# Editing a minibinder against a DUF2922 protein

The target is a DUF2922 domain-containing protein from Selenomonadales.

Target sequence: MAKTLEMVFKTEADKELSISLAEPRDNLTRSEVESVMNQLIAKNAIASTNGKLAAVADVKIRTTDKTSLL

Starting binder: SNKDEEEARALIREVGKLVGASAKEVRSIIRLFESEQARKLFRRKLELLAKTKDKKEAQEFIDVLLGVANLVFPPQQ

Co-folded model of the target and the binder:
Amino acid sequence: MAKTLEMVFKTEADKELSISLAEPRDNLTRSEVESVMNQLIAKNAIASTNGKLAAVADVKIRTTDKTSLL
Amino acid sequence: SNKDEEEARALIREVGKLVGASAKEVRSIIRLFESEQARKLFRRKLELLAKTKDKKEAQEFIDVLLGVANLVFPPQQ
């Protein structure tokens, strides 16, 4: 079962920018992730062609599970 | 992922040296940059910091990158 942390930001150009990290730590809290996302916004750490990051839009864990029928 | 990854490592070491980052901190960020997405997102800022040599902005950026790395890799202590 593969896990992906998806951090979705809203930009100043009213666009969404998503950062996906493979295999996030098992003991992550929402607070830890939002703290990092707020730092990315505050420090203007990401080059975006659609303006600066402005806000957290979403934080989610996506899991992929494939079941073999054999 | 070879040449692009090697260039990113050089930028990380240069900016890390500027702010006196520890070897462990530099390795954590290098490991984060094994991800192509991380390189796409953060490399331009690293290039700018390596050119301007702005220690304050470089330190702030390094701290943010370490925070991102901690979402995937546990802290060394």
């Amino acid at each position: 079962m593969a896990k992906t942390l998806e951090m979705v930001f809203k930009t100043e150009a009213d666009k969404e920018l998503s950062i996906s990290l493979a295999e996030p730590r098992d003991n992550l809290t929402r607070s830890e992730v939002e703290s990092v996302m707020n730092q990315l916004i505050a420090k203007n750490a990401i080059a975006s062609t659609n303006g600066k990051l402005a806000a957290v839009a979403d934080v989610k864990i996506r899991t992929t599970d494939k079941t073999s029928l054999l | 992922s070879n040449k692009d990854e090697e260039e990113a490592r050089a930028l990380i070491r240069e900016v890390g040296k500027l702010v006196g980052a520890s070897a462990k901190e530099v390795r954590s960020i290098i490991r984060l940059f094994e991800s192509e997405q991380a390189r796409k997102l953060f490399r331009r800022k690293l290039e700018l910091l390596a050119k301007t040599k702005d220690k304050k902005e470089a330190q702030e950026f390094i701290d943010v990158l370490l925070g991102v790395a901690n979402l995937v890799f546990p802290p060394q202590q």

All structures and outcomes here come from computation, and none from experiment.

## 1. A38I

True or false: A38I strengthens predicted binding to the target.

Result: True, predicted binding improves, and this mutant becomes the running best. In the binder's third helix, Ala38 makes no lasting contact, whereas isoleucine just reaches the target's Ile19 and Leu21. The binder's Leu41 also gains contact with target Leu17. The larger hydrophobic side chain probably improves the fit against this nonpolar strand.

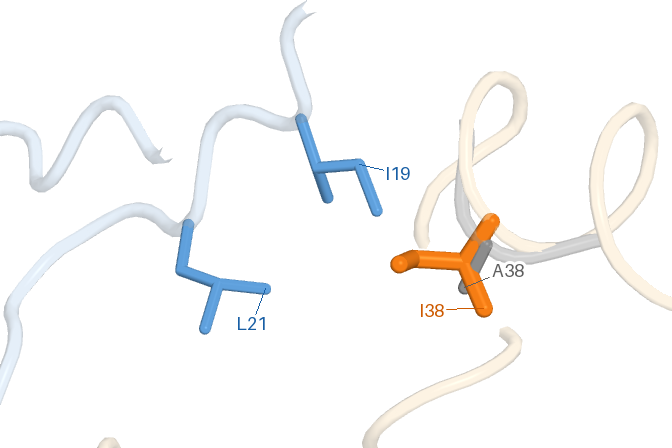
A38I beside target Ile19 and Leu21, with the old side chain in gray, the new one in orange and target residues in blue. These views use one predicted model apiece and draw its polar contacts as dashes; the text goes by what most predictions agree on, which may be fewer bonds.

## 2. K24S

With K24S, is modelled binding tightened or loosened?

Result: Seemingly neither, so the edit is not kept. Position 24 lies in the binder's second helix, where neither lysine nor serine engages the target.

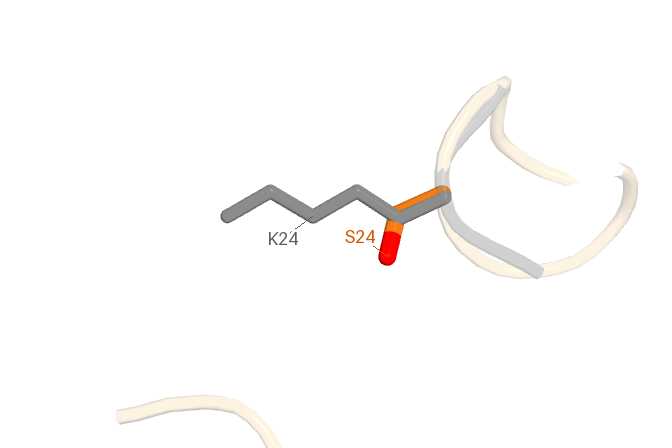
K24S, with no target residue near enough to draw.

## 3. V72L

Is the binder predicted to bind better with V72L?

Result: No, worse, and valine stays. Both side chains rest against target Leu21 from the loop after the binder's fourth helix. Elsewhere, binder Glu60 loses its packing with target Lys43, and binder Leu71 with target Met7. Leucine finds no new partner and may shift the neighboring helix.

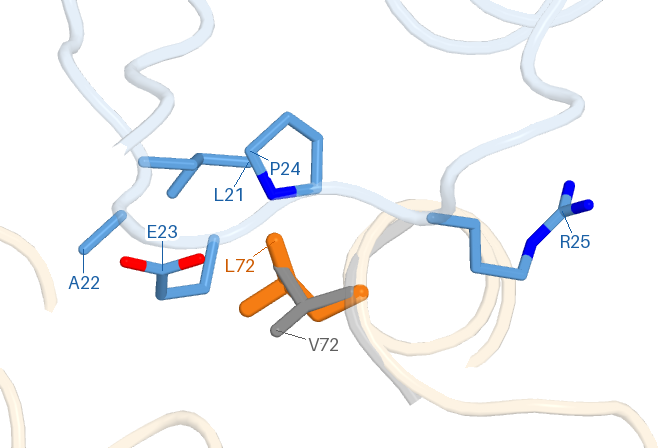
V72L alongside the target stretch from Leu21 to Arg25.

## 4. Q37A, F61H and P75R

Do Q37A, F61H and P75R together give a predicted gain in affinity?

Result: No, they reduce predicted affinity and are dropped. In the third helix, alanine cannot make the hydrogen bonds that Gln37 forms with the backbone of target Ser18 and Ser20. In the fourth, histidine gives up Phe61's contact with target Ala45.

In the binder's tail, Arg75 forms a salt bridge with target Glu32 but brings positive charge close to target Arg25, which proline simply leaned on. Any of the three edits could contribute to the decline.

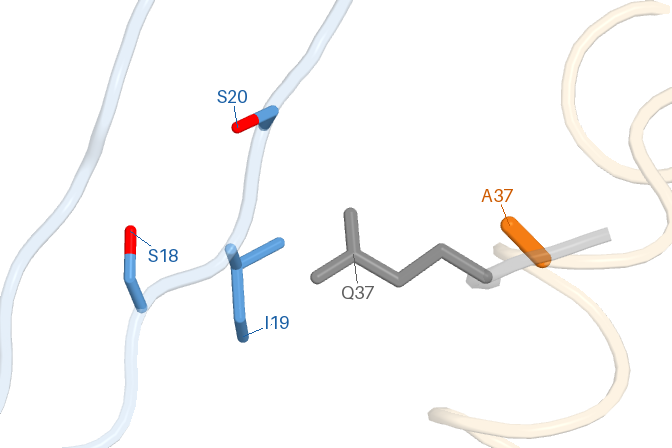
Q37A next to target Ser18, Ile19 and Ser20.

## 5. I38R, L41Y and N70I

Claim: the mutant with I38R, L41Y and N70I is predicted to bind about as well as the running best. True or false?

Result: False; it binds worse in the model and is set aside. Arg38 meets target Leu21 and hydrogen-bonds to the backbone of target Ala22. Leu41, also in the third helix, sat against target Leu17, Ile19 and Ile46 and made a backbone hydrogen bond with target Ala47. Tyrosine keeps only Ile19 of these and turns toward target Ser20. Ile70 preserves the backbone hydrogen bond to target Arg25.

Binder Gln37 also trades target Ser18 for Ala22, suggesting that the third helix slides along the strand. No single edit can be blamed.

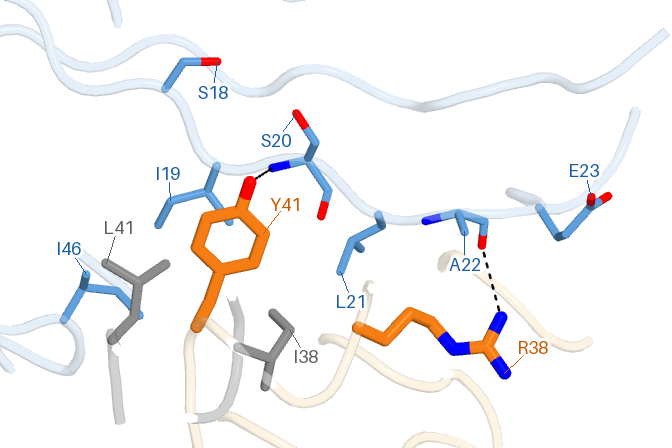
L41Y and I38R near target Ser18 through Glu23 and Ile46.

## 6. L41Y, F42M and K45E

How does predicted binding with L41Y, F42M and K45E compare with the running best?

Result: It is much the same, and the running best stands. This time Tyr41 keeps all of leucine's partners, so tyrosine can be accommodated here. Further along the third helix, Met42 holds target Ile46 but loses phenylalanine's contacts with target Leu40 and Ala45. Glu45 gives up lysine's faint contact with target Lys43, Asn44 and Ala45. The contacts don't explain why these losses cost so little.

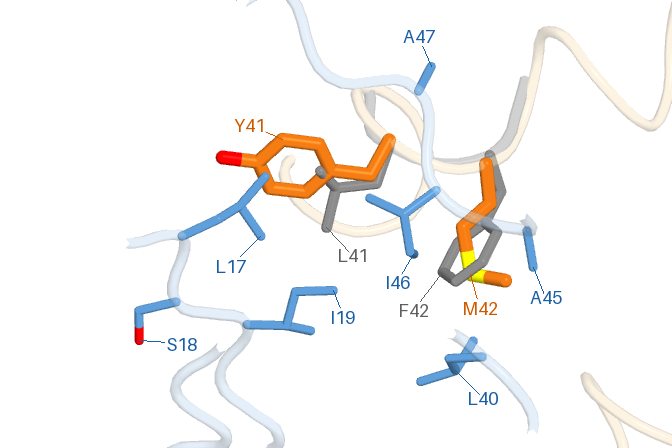
L41Y and F42M among target Leu17, Ile19, Leu40, Ala45, Ile46 and Ala47.

## 7. F73P

True or false: F73P strengthens computed binding to the target.

Result: True, computed binding improves, and F73P joins A38I in the running best. In the loop after the binder's fourth helix, Phe73 only grazes target Arg25, while proline settles against it. Proline's ring also restricts the backbone, which may steady the loop in a useful shape.

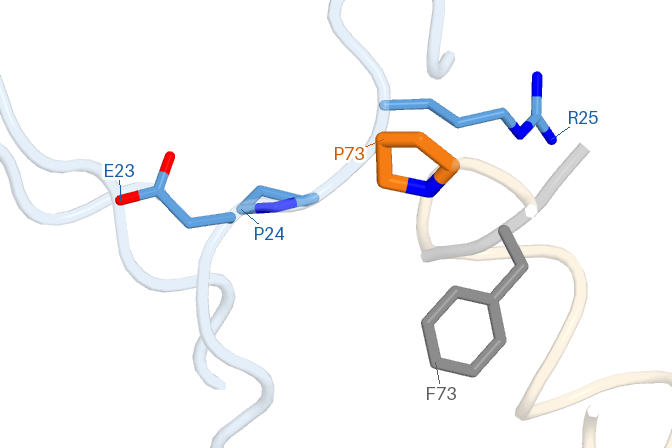
F73P beside target Glu23, Pro24 and Arg25.

## 8. E60A, V68A and L71Q

With E60A, V68A and L71Q, is predicted binding tightened or loosened?

Result: Greatly loosened, by the look of it, so none is kept. All three sit in the binder's fourth helix. Leu71 nestles among target Leu5, Met7, Leu21, Leu28, Val33 and Val36, with a backbone hydrogen bond to target Arg25. In the mutant, the binder adopts a different pose, and Gln71 merely brushes target Lys43, Asn44 and Ala45.

Ala68 keeps target Leu40 but loses valine's contacts with Leu21 and Val36, and Ala60 no longer reaches target Lys43. Stripping hydrophobic bulk from this face is the likely cause, though the edits are not separated here.

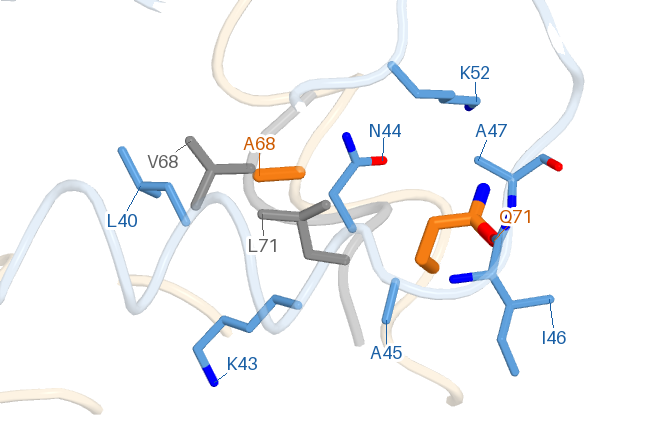
L71Q and V68A, with the old binder laid onto the new pose, near target Leu40, Lys43 through Ala47, and Lys52.

## 9. E14A

Is the binder expected to bind better with E14A?

Result: No, about the same, and Glu14 stays. This position in the binder's first helix has no lasting target contact with either side chain.

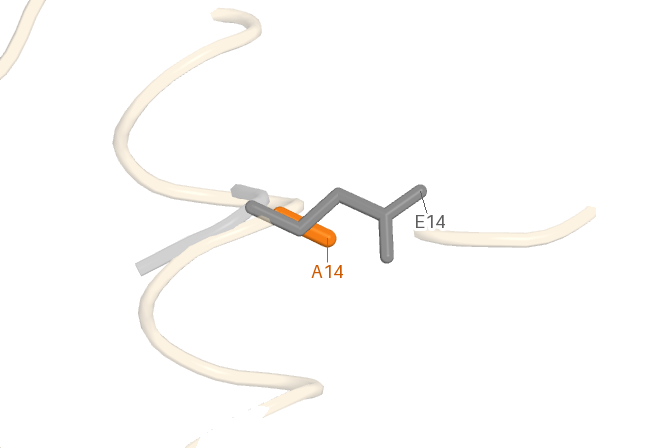
E14A, with no target residue within drawing range.

## 10. N70Y

Is N70Y a predicted gain-of-affinity substitution?

Result: No, predicted affinity is essentially unchanged, and the edit is passed over. Near the end of the binder's fourth helix, residue 70 hydrogen-bonds to target Arg25 through its backbone. Tyrosine does this just as asparagine does, and its ring adds no contact.

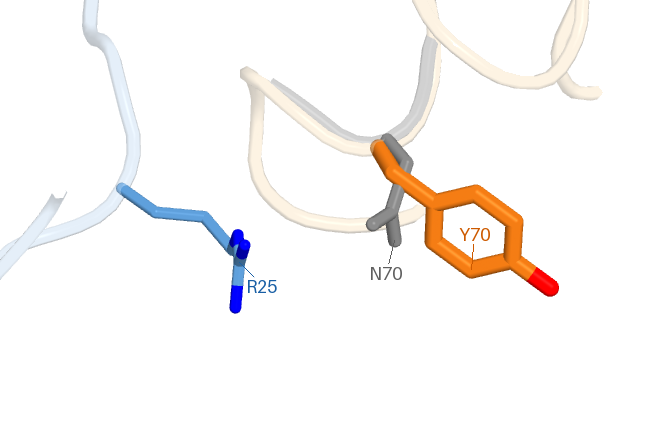
N70Y next to target Arg25.

## 11. Q37Y, E60R and P73K

Claim: the mutant with Q37Y, E60R and P73K matches the running best in predicted binding. True or false?

Result: False; it is predicted to bind far worse and is discarded. Tyr37 lies against target Ser20 but forfeits glutamine's hydrogen bonds to the strand backbone. Arg60 puts a positive charge beside target Lys43, where glutamate offered a negative one. Lys73 exchanges proline's contact with target Arg25 for Glu23 and Pro24, forming a salt bridge and a backbone hydrogen bond with Glu23.

Binder Leu41 also loses its backbone bond to target Ala47. The new polar contacts apparently cannot offset the combined disruption.

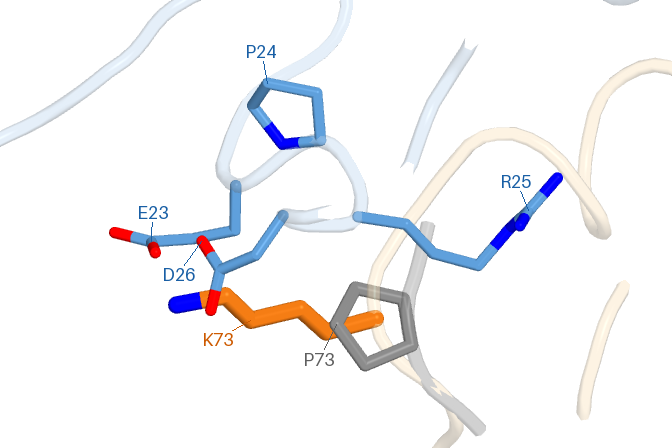
P73K beside target Glu23, Pro24, Arg25 and Asp26.

## 12. V72L

With Pro73 now in the binder, how does the V72L mutant compare with the running best in predicted binding?

Result: It binds about equally in the model, so valine remains. Leucine again touches only target Leu21, and binder Val64 loses contact with target Gln39. Unlike in the earlier V72L mutant, binder Leu71 keeps target Met7, which may explain the milder outcome. In neither setting does the extra bulk help.

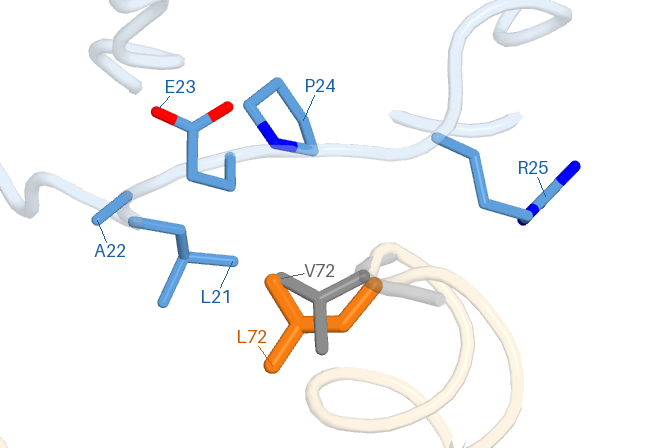
V72L near target Leu21, Ala22, Glu23, Pro24 and Arg25.

## 13. N70A

True or false: N70A strengthens modelled binding to the target.

Result: False; modelled binding is essentially unchanged, and Asn70 stays. Alanine makes the same backbone hydrogen bond to target Arg25. With both small and large replacements tolerated, this side chain appears to matter little.

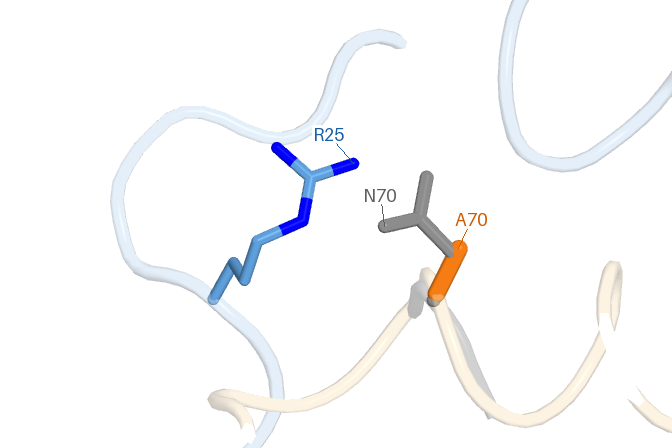
N70A beside target Arg25.

## 14. A8M, Q59R and N70A

With A8M, Q59R and N70A, is computed binding tightened or loosened?

Result: Seemingly neither, and the running best is unchanged. Binder positions 8 and 59, in the first and fourth helices, stay clear of the target before and after. Ala70 again keeps the backbone bond to target Arg25.

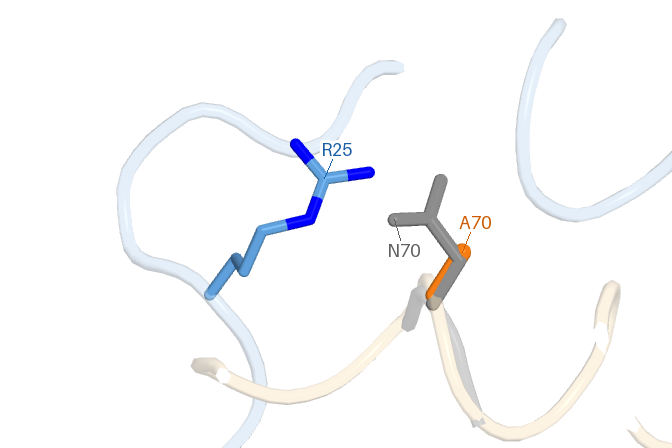
N70A and nearby target Arg25.

## 15. L71R

Is the binder predicted to bind better with L71R?

Result: No, far worse, and leucine is retained. The mutant has no reliably predicted placement on the target, so its contacts cannot be read. Leu71 fills a pocket lined by the target's leucines, valines and Met7, where a charged arginine would be costly to bury. Because this is a lone edit, it shows how much the modelled complex depends on position 71.

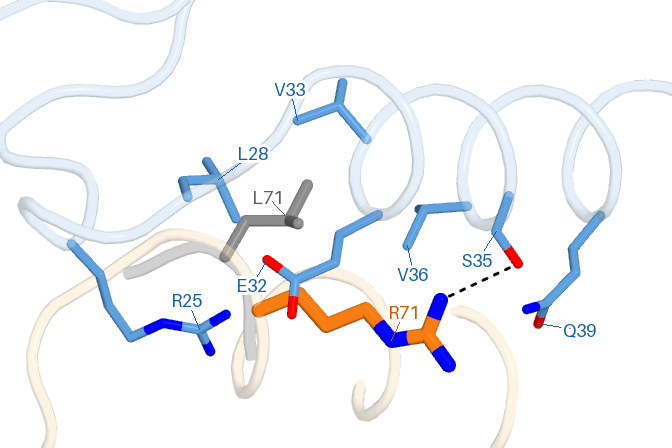
L71R with target Arg25, Leu28, Glu32, Val33, Ser35, Val36 and Gln39.

## 16. E60Q

Is E60Q a gain-of-affinity substitution in the model?

Result: No, predicted affinity holds about level, and the edit is not adopted. Glutamine skims target Lys43 just as glutamate does, so a negative charge seems dispensable at binder position 60. The backbone bond between binder Leu41 and target Ala47 also disappears without evident cost.

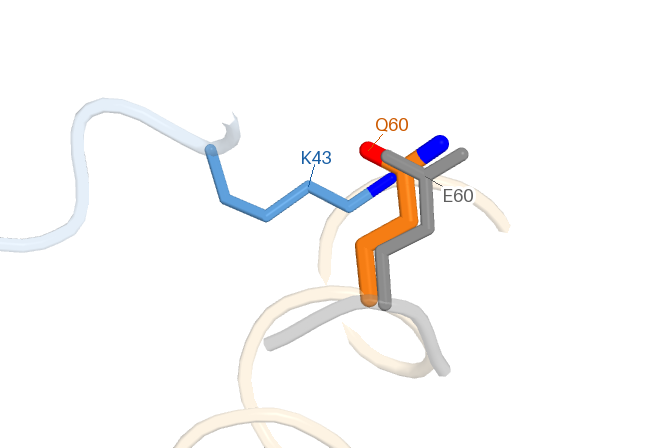
E60Q next to target Lys43.

## 17. L41F

Claim: the L41F mutant and the running best are predicted to bind about equally. True or false?

Result: True, about equally, so Leu41 stays. Phenylalanine covers the same target residues, Leu17, Ile19 and Ile46, and keeps the backbone bond to Ala47. Binder Val64 slips off target Gln39. The site evidently has room for a ring but does not reward one.

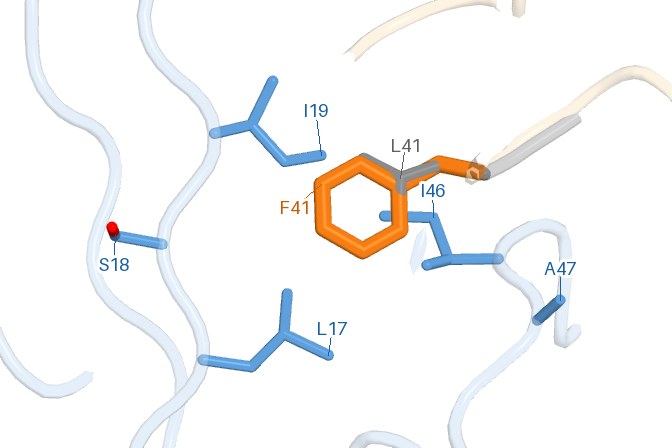
L41F among target Leu17, Ser18, Ile19, Ile46 and Ala47.

## 18. E36A, E57R and F61I

How does predicted binding with E36A, E57R and F61I compare with the running best?

Result: It is tighter in the model, and all three edits are carried forward. In the fourth helix, Glu57 had no steady partner, but arginine hydrogen-bonds to the backbone of target Lys43 and Asn44. Ile61 keeps phenylalanine's contact with target Ala45, while position 36 in the third helix remains out of contact.

Binder Lys45 now bonds to the backbone of target Asn44 and lies against Ala45 and Ile46. Backbone carbonyls at the end of a target helix are good partners for positive side chains, which plausibly explains the gain, although no edit is tested alone.

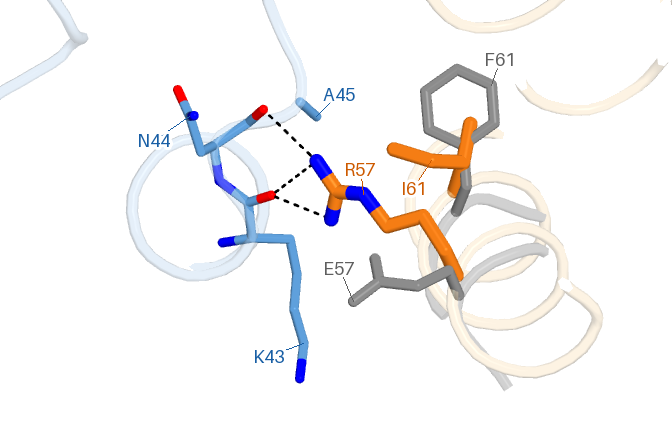
E57R and F61I beside target Lys43, Asn44 and Ala45.

## 19. L71M

True or false: L71M strengthens predicted binding to the target.

Result: False; predicted binding is essentially unchanged, and Leu71 stays. Methionine touches the same pocket residues and keeps the backbone bond to target Arg25, though binder Val68 loses target Val36. Unlike glutamine or arginine, it seems to supply the hydrophobic bulk this pocket needs.

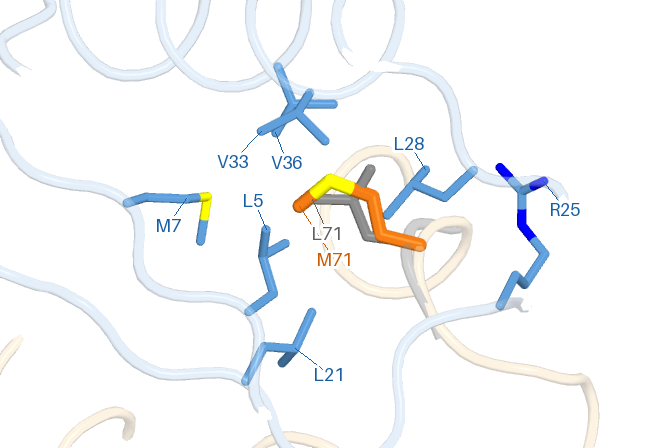
L71M among target Leu5, Met7, Leu21, Arg25, Leu28, Val33 and Val36.

## What this target wants from a binder

The best design carries E36A, A38I, E57R, F61I and F73P. It is predicted to bind far better than the starting binder, with a confidently modelled interface.

Final binder: SNKDEEEARALIREVGKLVGASAKEVRSIIRLFESAQIRKLFRRKLELLAKTKDKKRAQEIIDVLLGVANLVPPPQQ

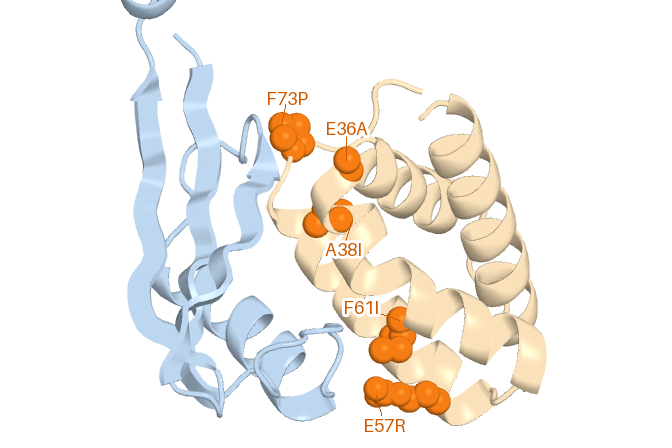
The whole final complex, with the target in pale blue, the binder in pale orange and the side chains that differ from the start as orange spheres.

Above all, the predictions favor leucine or methionine at binder position 71, in the pocket formed by target Leu5, Met7, Leu21, Leu28, Val33 and Val36. Binder Val64, Val68 and Val72 extend this nonpolar face over target Leu21, Val36 and Leu40. Proline at 73 suits target Arg25, while position 70 contributes through its backbone and accepts varied side chains.

On the binder's third helix, they favor isoleucine over alanine at 38, and leucine or an aromatic at 41 against target Ile19 and Ile46. Binder Phe42 and Ile61 cover target Ala45. The favored polar contacts reach the target's backbone: binder Gln37 to Ser18 and Ser20, and binder Arg57 and Lys45 around Asn44. Support for these comes only from combined edits.

The predictions argue most clearly against arginine at 71. More tentatively, they disfavor glutamine there, shrinking Val68, replacing Gln37, and placing arginine at 60 or 75 beside the target's own positive charges. Edits on the binder's first two helices, away from the target, make little predicted difference.